Design review of a minibinder against a flavodoxin family protein

A tyrosine on a surface loop is the landmark of this site on the target, a flavodoxin family protein from Bacillota. All structures and outcomes here come from computation, not experiment.

Target sequence: MKAIILYVSTHHGNTKRLAECMADSIGADLVDLTKEDAPDTSGYDVIGLTSGIYHQSFHDALKAYVNDTDFAPHQRVFLADTCGTSYRDYTRGMRKLLMEKGVCWAGSFQCPGYDTFGVFGKIGGISKGRPSEKDLQRARDFVRRITRE

Starting binder: PEELIEQMRALAAEFERVEARSLEPNPDQASEDPDDPDYRRMRELYRMMMELYRQLKEAEAAAAQ

The predicted pose of the binder on its target:
Amino acid sequence: MKAIILYVSTHHGNTKRLAECMADSIGADLVDLTKEDAPDTSGYDVIGLTSGIYHQSFHDALKAYVNDTDFAPHQRVFLADTCGTSYRDYTRGMRKLLMEKGVCWAGSFQCPGYDTFGVFGKIGGISKGRPSEKDLQRARDFVRRITRE
Amino acid sequence: PEELIEQMRALAAEFERVEARSLEPNPDQASEDPDDPDYRRMRELYRMMMELYRQLKEAEAAAAQ
């Protein structure tokens, strides 16, 4: 099983920390889409798309990757995000794109991340210290579960 | 303005408590079940914080004029 995680992380490094943790857990290759273009992923069995939440959605770079990629039937895709307020599922748009491509859905993971944007900047942030070690352990459990064959 | 910020902090602290409770049985991601009381409470707290934020921005704009 060969895995790759593509991620976008811009503020506080929340999503980078999550993506690194998941990649280390399953031995995945790791690509920061803010620093390089998405590679050819046709050689991977599992593809993880990991994003912070921007305008209640995944980052456009990840949406563009999905739109531009033809997936083979054996390839599985999972989604992960970090958000300041984890009260709703921010993956709906991405899941629709993946379903239109006929992708094998592996699951989604969401955890809190330290957020100082907008309203939260006025109060010194929300979810300070998140992702915590407890959150990262949940992420490890998730990614190991969905990559088990 | 300072009073609004303190109220917003209190709402955020309560949100984090409810969030922790909600995530315990749902380790992968939060439930969007409209009948889940934790989901309903988090949504309510978020809405209340946004309203106080709107009021704060109006107060700041008025003070700048």

The binder is two helices joined by a loop, and all three parts meet that tyrosine, target Tyr87. The helices also reach a hydrophobic patch formed by target Val119, Phe120, Ile123 and Ile126, while the loop lies against target Asp89 and Gln110. Each step makes one or two swaps in the parent sequence, meaning the best binder so far.

Step 1 makes p.Glu32Trp and p.Tyr46Gln, which our calculations indicate strongly disfavor complex formation. In the parent sequence, Glu32 in the loop hydrogen-bonds to the backbone of target Asp89, and Tyr46 in helix 2 rests against target Thr85 and Tyr87. The variant cannot be placed reliably, so its contacts offer no explanation.

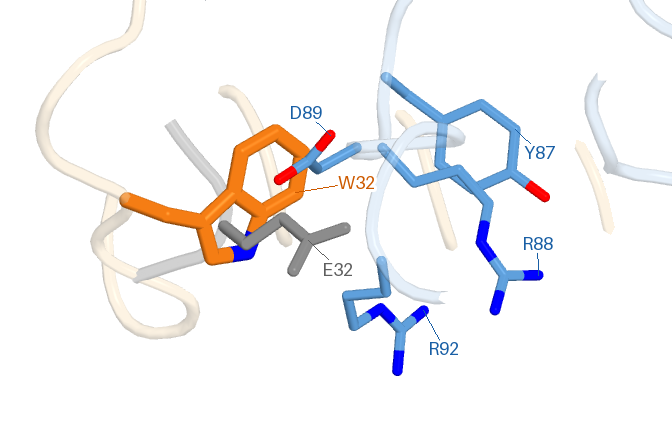
The p.Glu32Trp swap, overlaid on the parent's pose near target Tyr87, Arg88 and Asp89, with the old side chain gray, the new one orange and target residues blue. In every panel, a dashed line is a polar contact in that particular model; the text goes by what most predictions agree on, which may be fewer bonds.

Carrying p.Arg9Pro and p.Glu32Gln in step 2, the binder is predicted to bind much like the parent sequence. Pro9 in helix 1 still touches target Ile123, and Gln32 keeps the glutamate's contacts with target Arg88 and Asp89. The pair is not adopted.

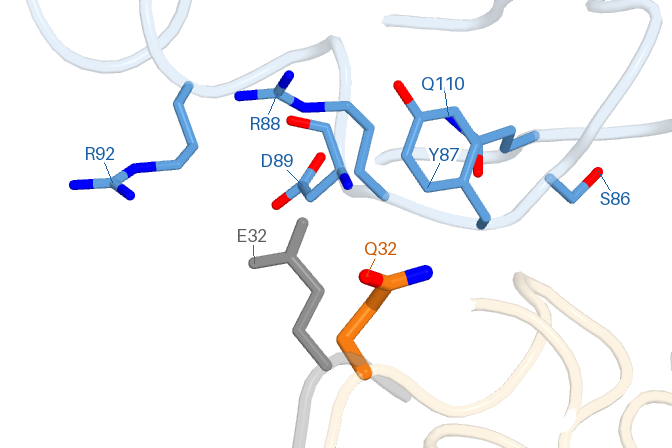
The p.Glu32Gln swap beside target Arg88, Asp89 and Gln110.

If you make p.Glu32Gln alone, as step 3 does, predicted binding goes up. Gln32 retains the hydrogen bond to target Asp89 and adds others to the Arg88 backbone and Gln110. A neutral amide can both donate and accept hydrogen bonds, which probably suits a place beside an aspartate better than another negative charge. The comparison also suggests that Pro9 cancels this benefit in step 2. Gln32 is carried forward.

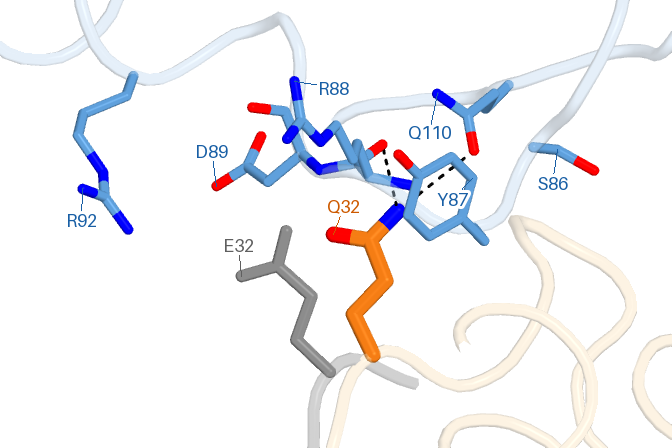
The p.Glu32Gln swap among target Arg88, Asp89, Arg92 and Gln110.

Step 4 introduces p.Arg9Phe and p.Glu16Leu, and the calculations indicate a much less favorable complex. The original helix 1 residues lie against target Ile123 and Ile126, respectively. Hydrophobic replacements might seem a natural match, but no dependable binding geometry emerges, and the cause remains open.

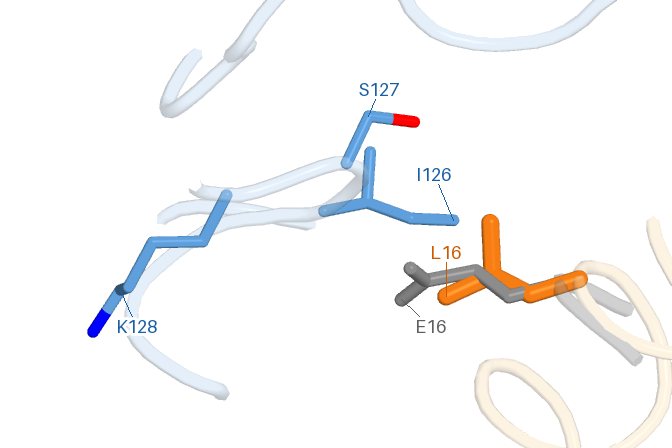
The p.Glu16Leu swap near target Ile126, Ser127 and Lys128.

With p.Ala30His and p.Arg43Trp in step 5, the binder is expected to bind far worse than the parent sequence. Ala30 only grazes target Ser86, whereas His30 hydrogen-bonds to its backbone and meets Tyr87, which Trp43 contacts as the arginine does. Binder Gln32 loses its bond to target Arg88. Two new rings may crowd the tyrosine's loop.

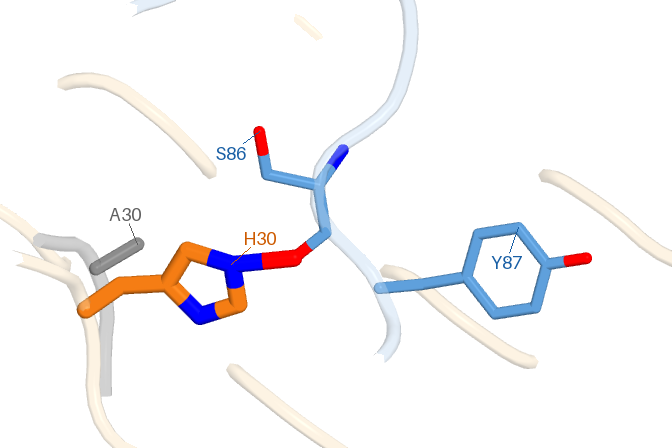
The p.Ala30His swap beside target Ser86 and Tyr87.

Make p.Met8Ile and p.Tyr53Gly, as in step 6, and modelled binding rises. Ile8 keeps the methionine's contact with target Ile123 and adds Val119. Gly53 gives up the tyrosine's packing against target Gly118, Val119 and Lys122, while binder Met50 gains contact with target Phe120. Removing the ring may let the helices settle onto the patch, though neither swap is tested alone. Both join the parent sequence.

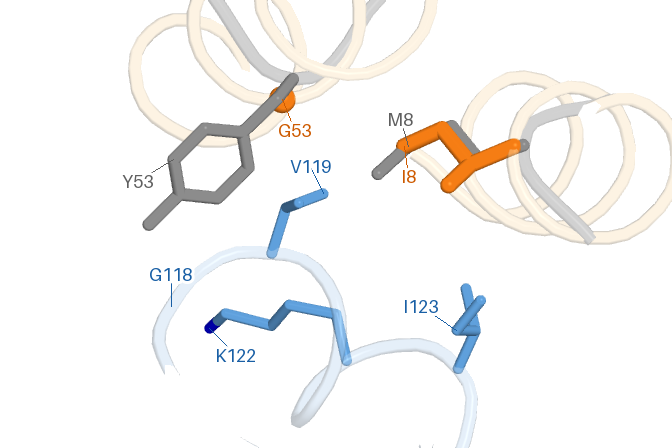
The p.Met8Ile and p.Tyr53Gly swaps with target Gly118, Val119, Lys122 and Ile123.

Step 7 pairs p.Ala12Arg with p.Ala30Glu, and by our calculations complex formation is heavily disfavored. Arg12 keeps the alanine's contact with target Ile126 and bonds to the backbone of Ile123 and Gly125, while Glu30 reaches target Trp105. However, binder Asp28 loses its backbone pairing with target Gln110. The new contacts may come at the price of displacing the binder's loop.

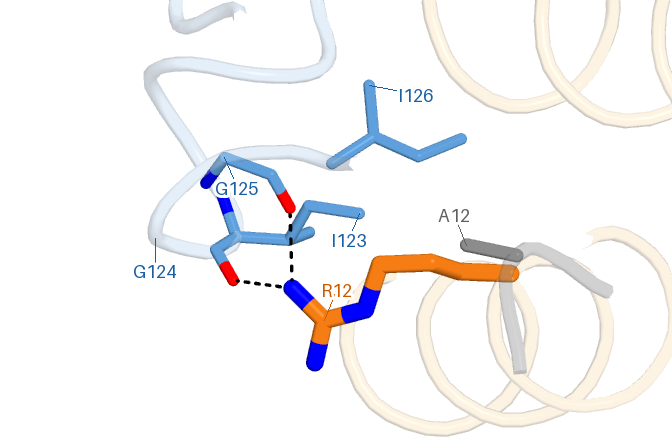
The p.Ala12Arg swap alongside target Ile123 through Ile126.

Bearing p.Arg9Pro and p.Leu56Gly in step 8, the binder is predicted to bind worse than the parent sequence. Position 9 still meets target Ile123, but binder Gly56 lacks the leucine's contact with target Lys122, and Ile8 leaves target Val119. Proline and glycine both tend to destabilize helices, so either could contribute.

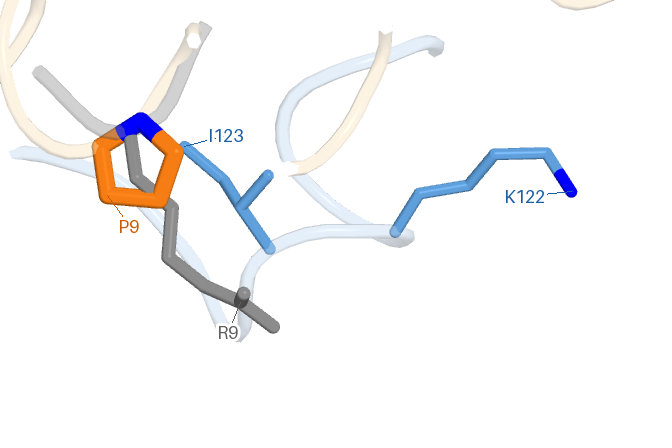
The p.Arg9Pro swap near target Lys122 and Ile123.

If you make p.Gln29Met and p.Arg43Val, the step 9 swaps, computed binding goes up. Gln29 rests on target Gln110, whereas Met29 spans Asp89, Ser108 and Gln110, and Val43 maintains contact with target Tyr87. Binder Gln32 shifts a hydrogen bond from the backbone of target Ser86 to that of Tyr87 and gains one to Arg92. A closer fit of the loop is plausible, but the credit belongs to the pair, and both are kept.

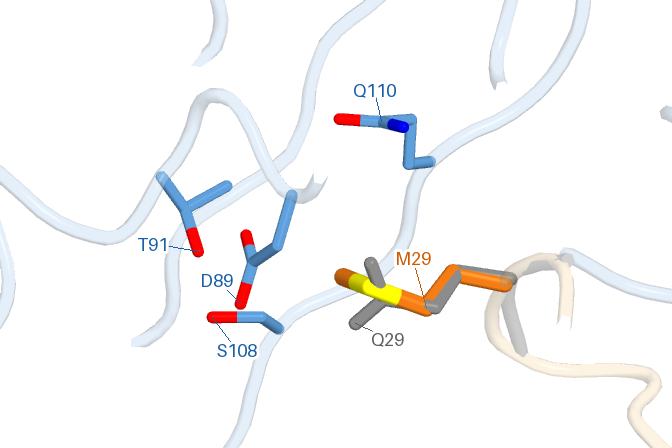
The p.Gln29Met swap with target Asp89, Thr91, Ser108 and Gln110.

Step 10 tries p.Leu23Phe, which the calculations find roughly neutral toward complex formation. The ring preserves the leucine's contacts with target Pro112 and Arg138 and adds Ser86. Losses nearby, including that between binder Met29 and target Ser108, may offset this. Leu23 stays.

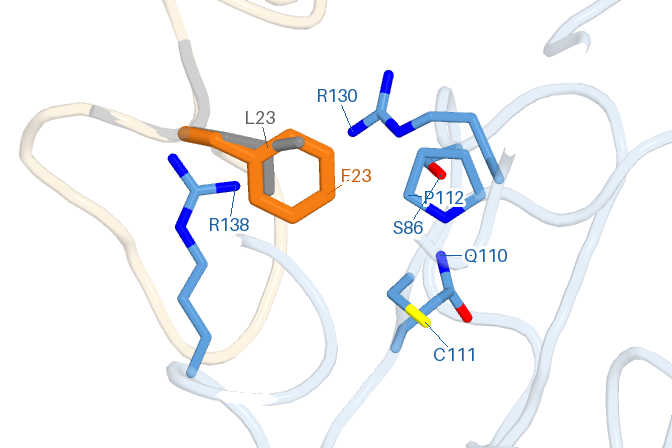
The p.Leu23Phe swap near target Ser86, Pro112 and Arg138.

Carrying p.Glu60Asp in step 11, the binder is expected to bind about as well as the parent sequence. Either acid forms a salt bridge from helix 2 to target Lys122, whose flexibility presumably absorbs the difference in length. Glu60 is retained.

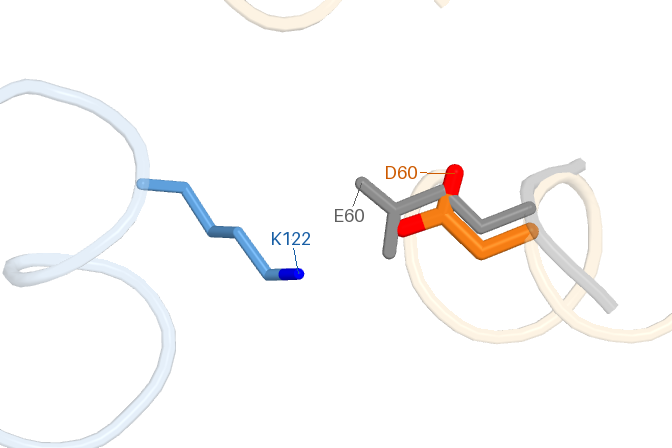
The p.Glu60Asp swap beside target Lys122.

Make p.Glu16Tyr, as in step 12, and predicted binding goes down. Glu16 lies against target Ile126, while the tyrosine instead reaches Pro112, Ser127 and the Gly84 backbone. Binder Ala12 loses target Ile126, and Glu19 loses its bond to the target Ser86 backbone, suggesting that the ring shifts helix 1.

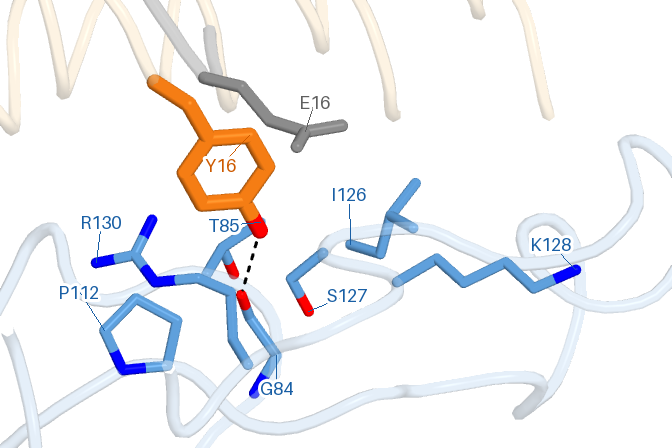
The p.Glu16Tyr swap among target Gly84, Pro112, Ile126 and Ser127.

Step 13 combines p.Glu16Asp and p.Ala30Arg, which our calculations indicate sharply disfavor the complex. The shorter Asp16 loses target Ile126 and only brushes Ser127. Arg30 bonds to the backbone of target Ser86 and Arg88, but binder Glu19 loses its hydrogen bonds to that serine and Phe15 leaves target Tyr87. The arginine may be competing with helix 1 for the same target loop.

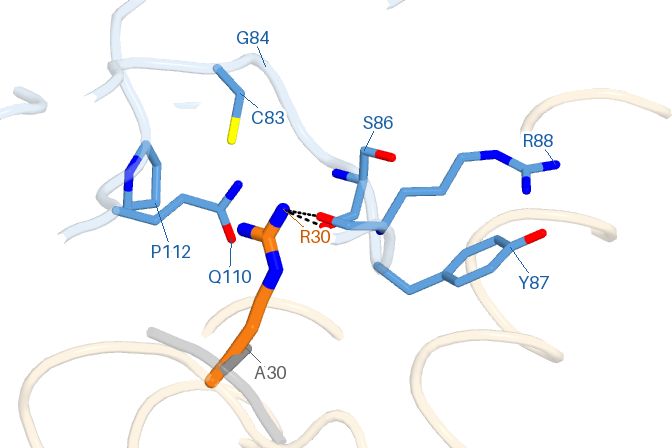
The p.Ala30Arg swap near target Ser86, Tyr87 and Arg88.

With p.Gln32Lys and p.Tyr46Gln in step 14, the binder is modelled as binding much like the parent sequence. Lys32 stays against target Arg88 and Asp89, trading the glutamine's hydrogen bonds for one to the Ser86 backbone. Gln46 still touches target Tyr87 and now hydrogen-bonds to Thr85. This points to Trp32 as the likelier problem in step 1, although the backgrounds differ. Neither swap is kept.

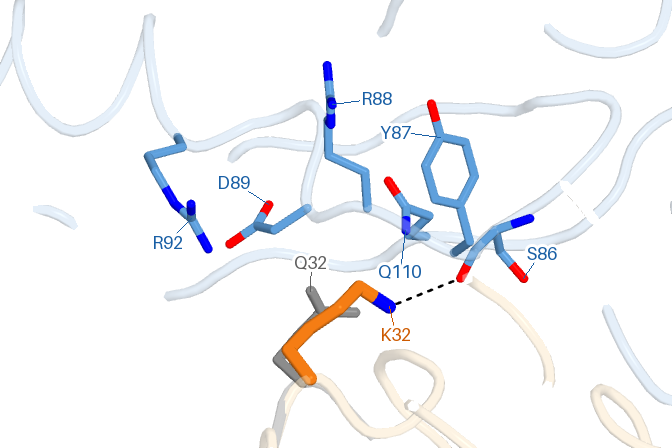
The p.Gln32Lys swap with target Ser86 through Asp89 and Arg92.

If you make p.Arg9Asn and p.Glu19Ala, as step 15 does, expected binding falls steeply. Asn9 preserves contact with target Ile123, but Ala19 cannot replace the glutamate's hydrogen bonds to target Ser86 or its packing against Pro112. Binder Glu24 also loses its salt bridge to target Lys134. The missing carboxylate is the likelier cause, though it is not isolated.

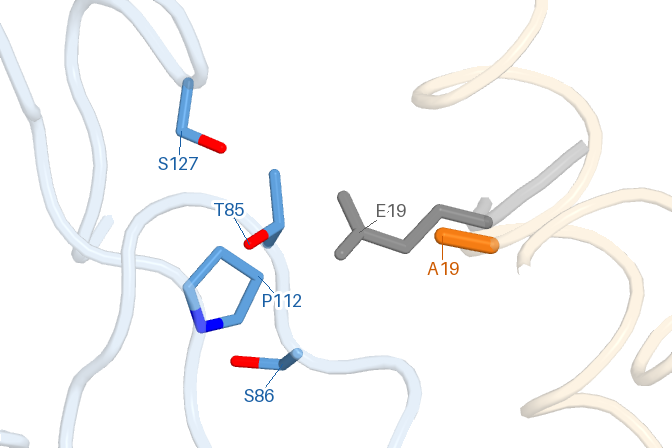
The p.Glu19Ala swap near target Thr85, Ser86 and Pro112.

Step 16 makes p.Met50Arg, which is calculated to be about neutral toward complex formation. Met50 lies against target Phe120, whereas the arginine only skims target Gln56, so the methionine's contact appears dispensable. The parent sequence is unchanged.

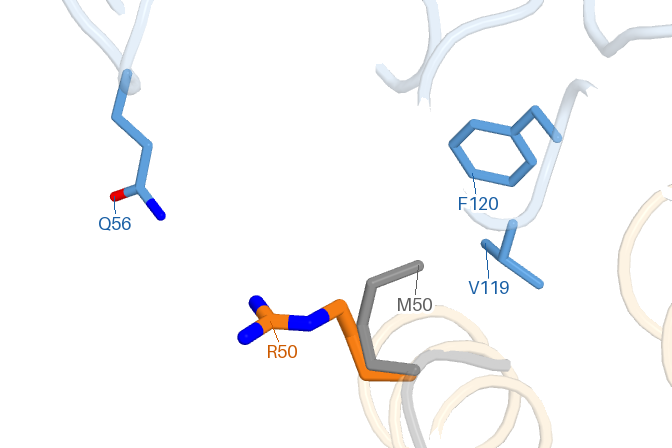
The p.Met50Arg swap with target Gln56, Val119 and Phe120.

The best design is the one from step 9, which is predicted to bind far better than the start and has a confidently modelled interface. It carries p.Met8Ile, p.Gln29Met, p.Glu32Gln, p.Arg43Val and p.Tyr53Gly.

Final binder: PEELIEQIRALAAEFERVEARSLEPNPDMASQDPDDPDYRRMVELYRMMMELGRQLKEAEAAAAQ

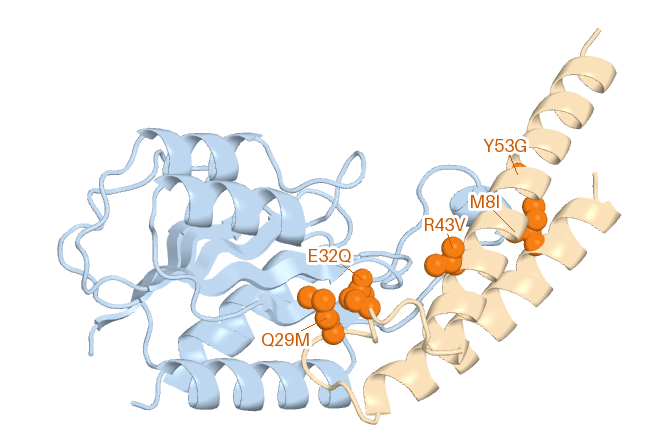
The final complex, with the target pale blue, the binder pale orange and side chains that differ from the start as orange spheres.

The predictions favor a binder that surrounds target Tyr87 with nonpolar surface, here from Phe15, Met42, Val43 and Tyr46, and hydrogen-bonds to the backbone nearby. That means keeping Glu19 for target Ser86 and Asp28 for target Gln110 and Arg145, and placing a neutral amide instead of an acid at position 32, the only gain traced to a single swap. They also favor Met29 together with Val43, and Ile8 together with Gly53 at the hydrophobic patch. Positions 23, 50 and 60 each tolerate the one alternative tried.

The predictions argue against proline at position 9 and tyrosine at 16. Less certainly, because the evidence comes from paired swaps, they disfavor other replacements of Glu16, removal of the acid at 19, tryptophan at 32 and larger residues in place of Ala12 or Ala30. On this target, extra contacts from a long side chain tend not to repay the loss of existing hydrogen bonds around Ser86 and Gln110.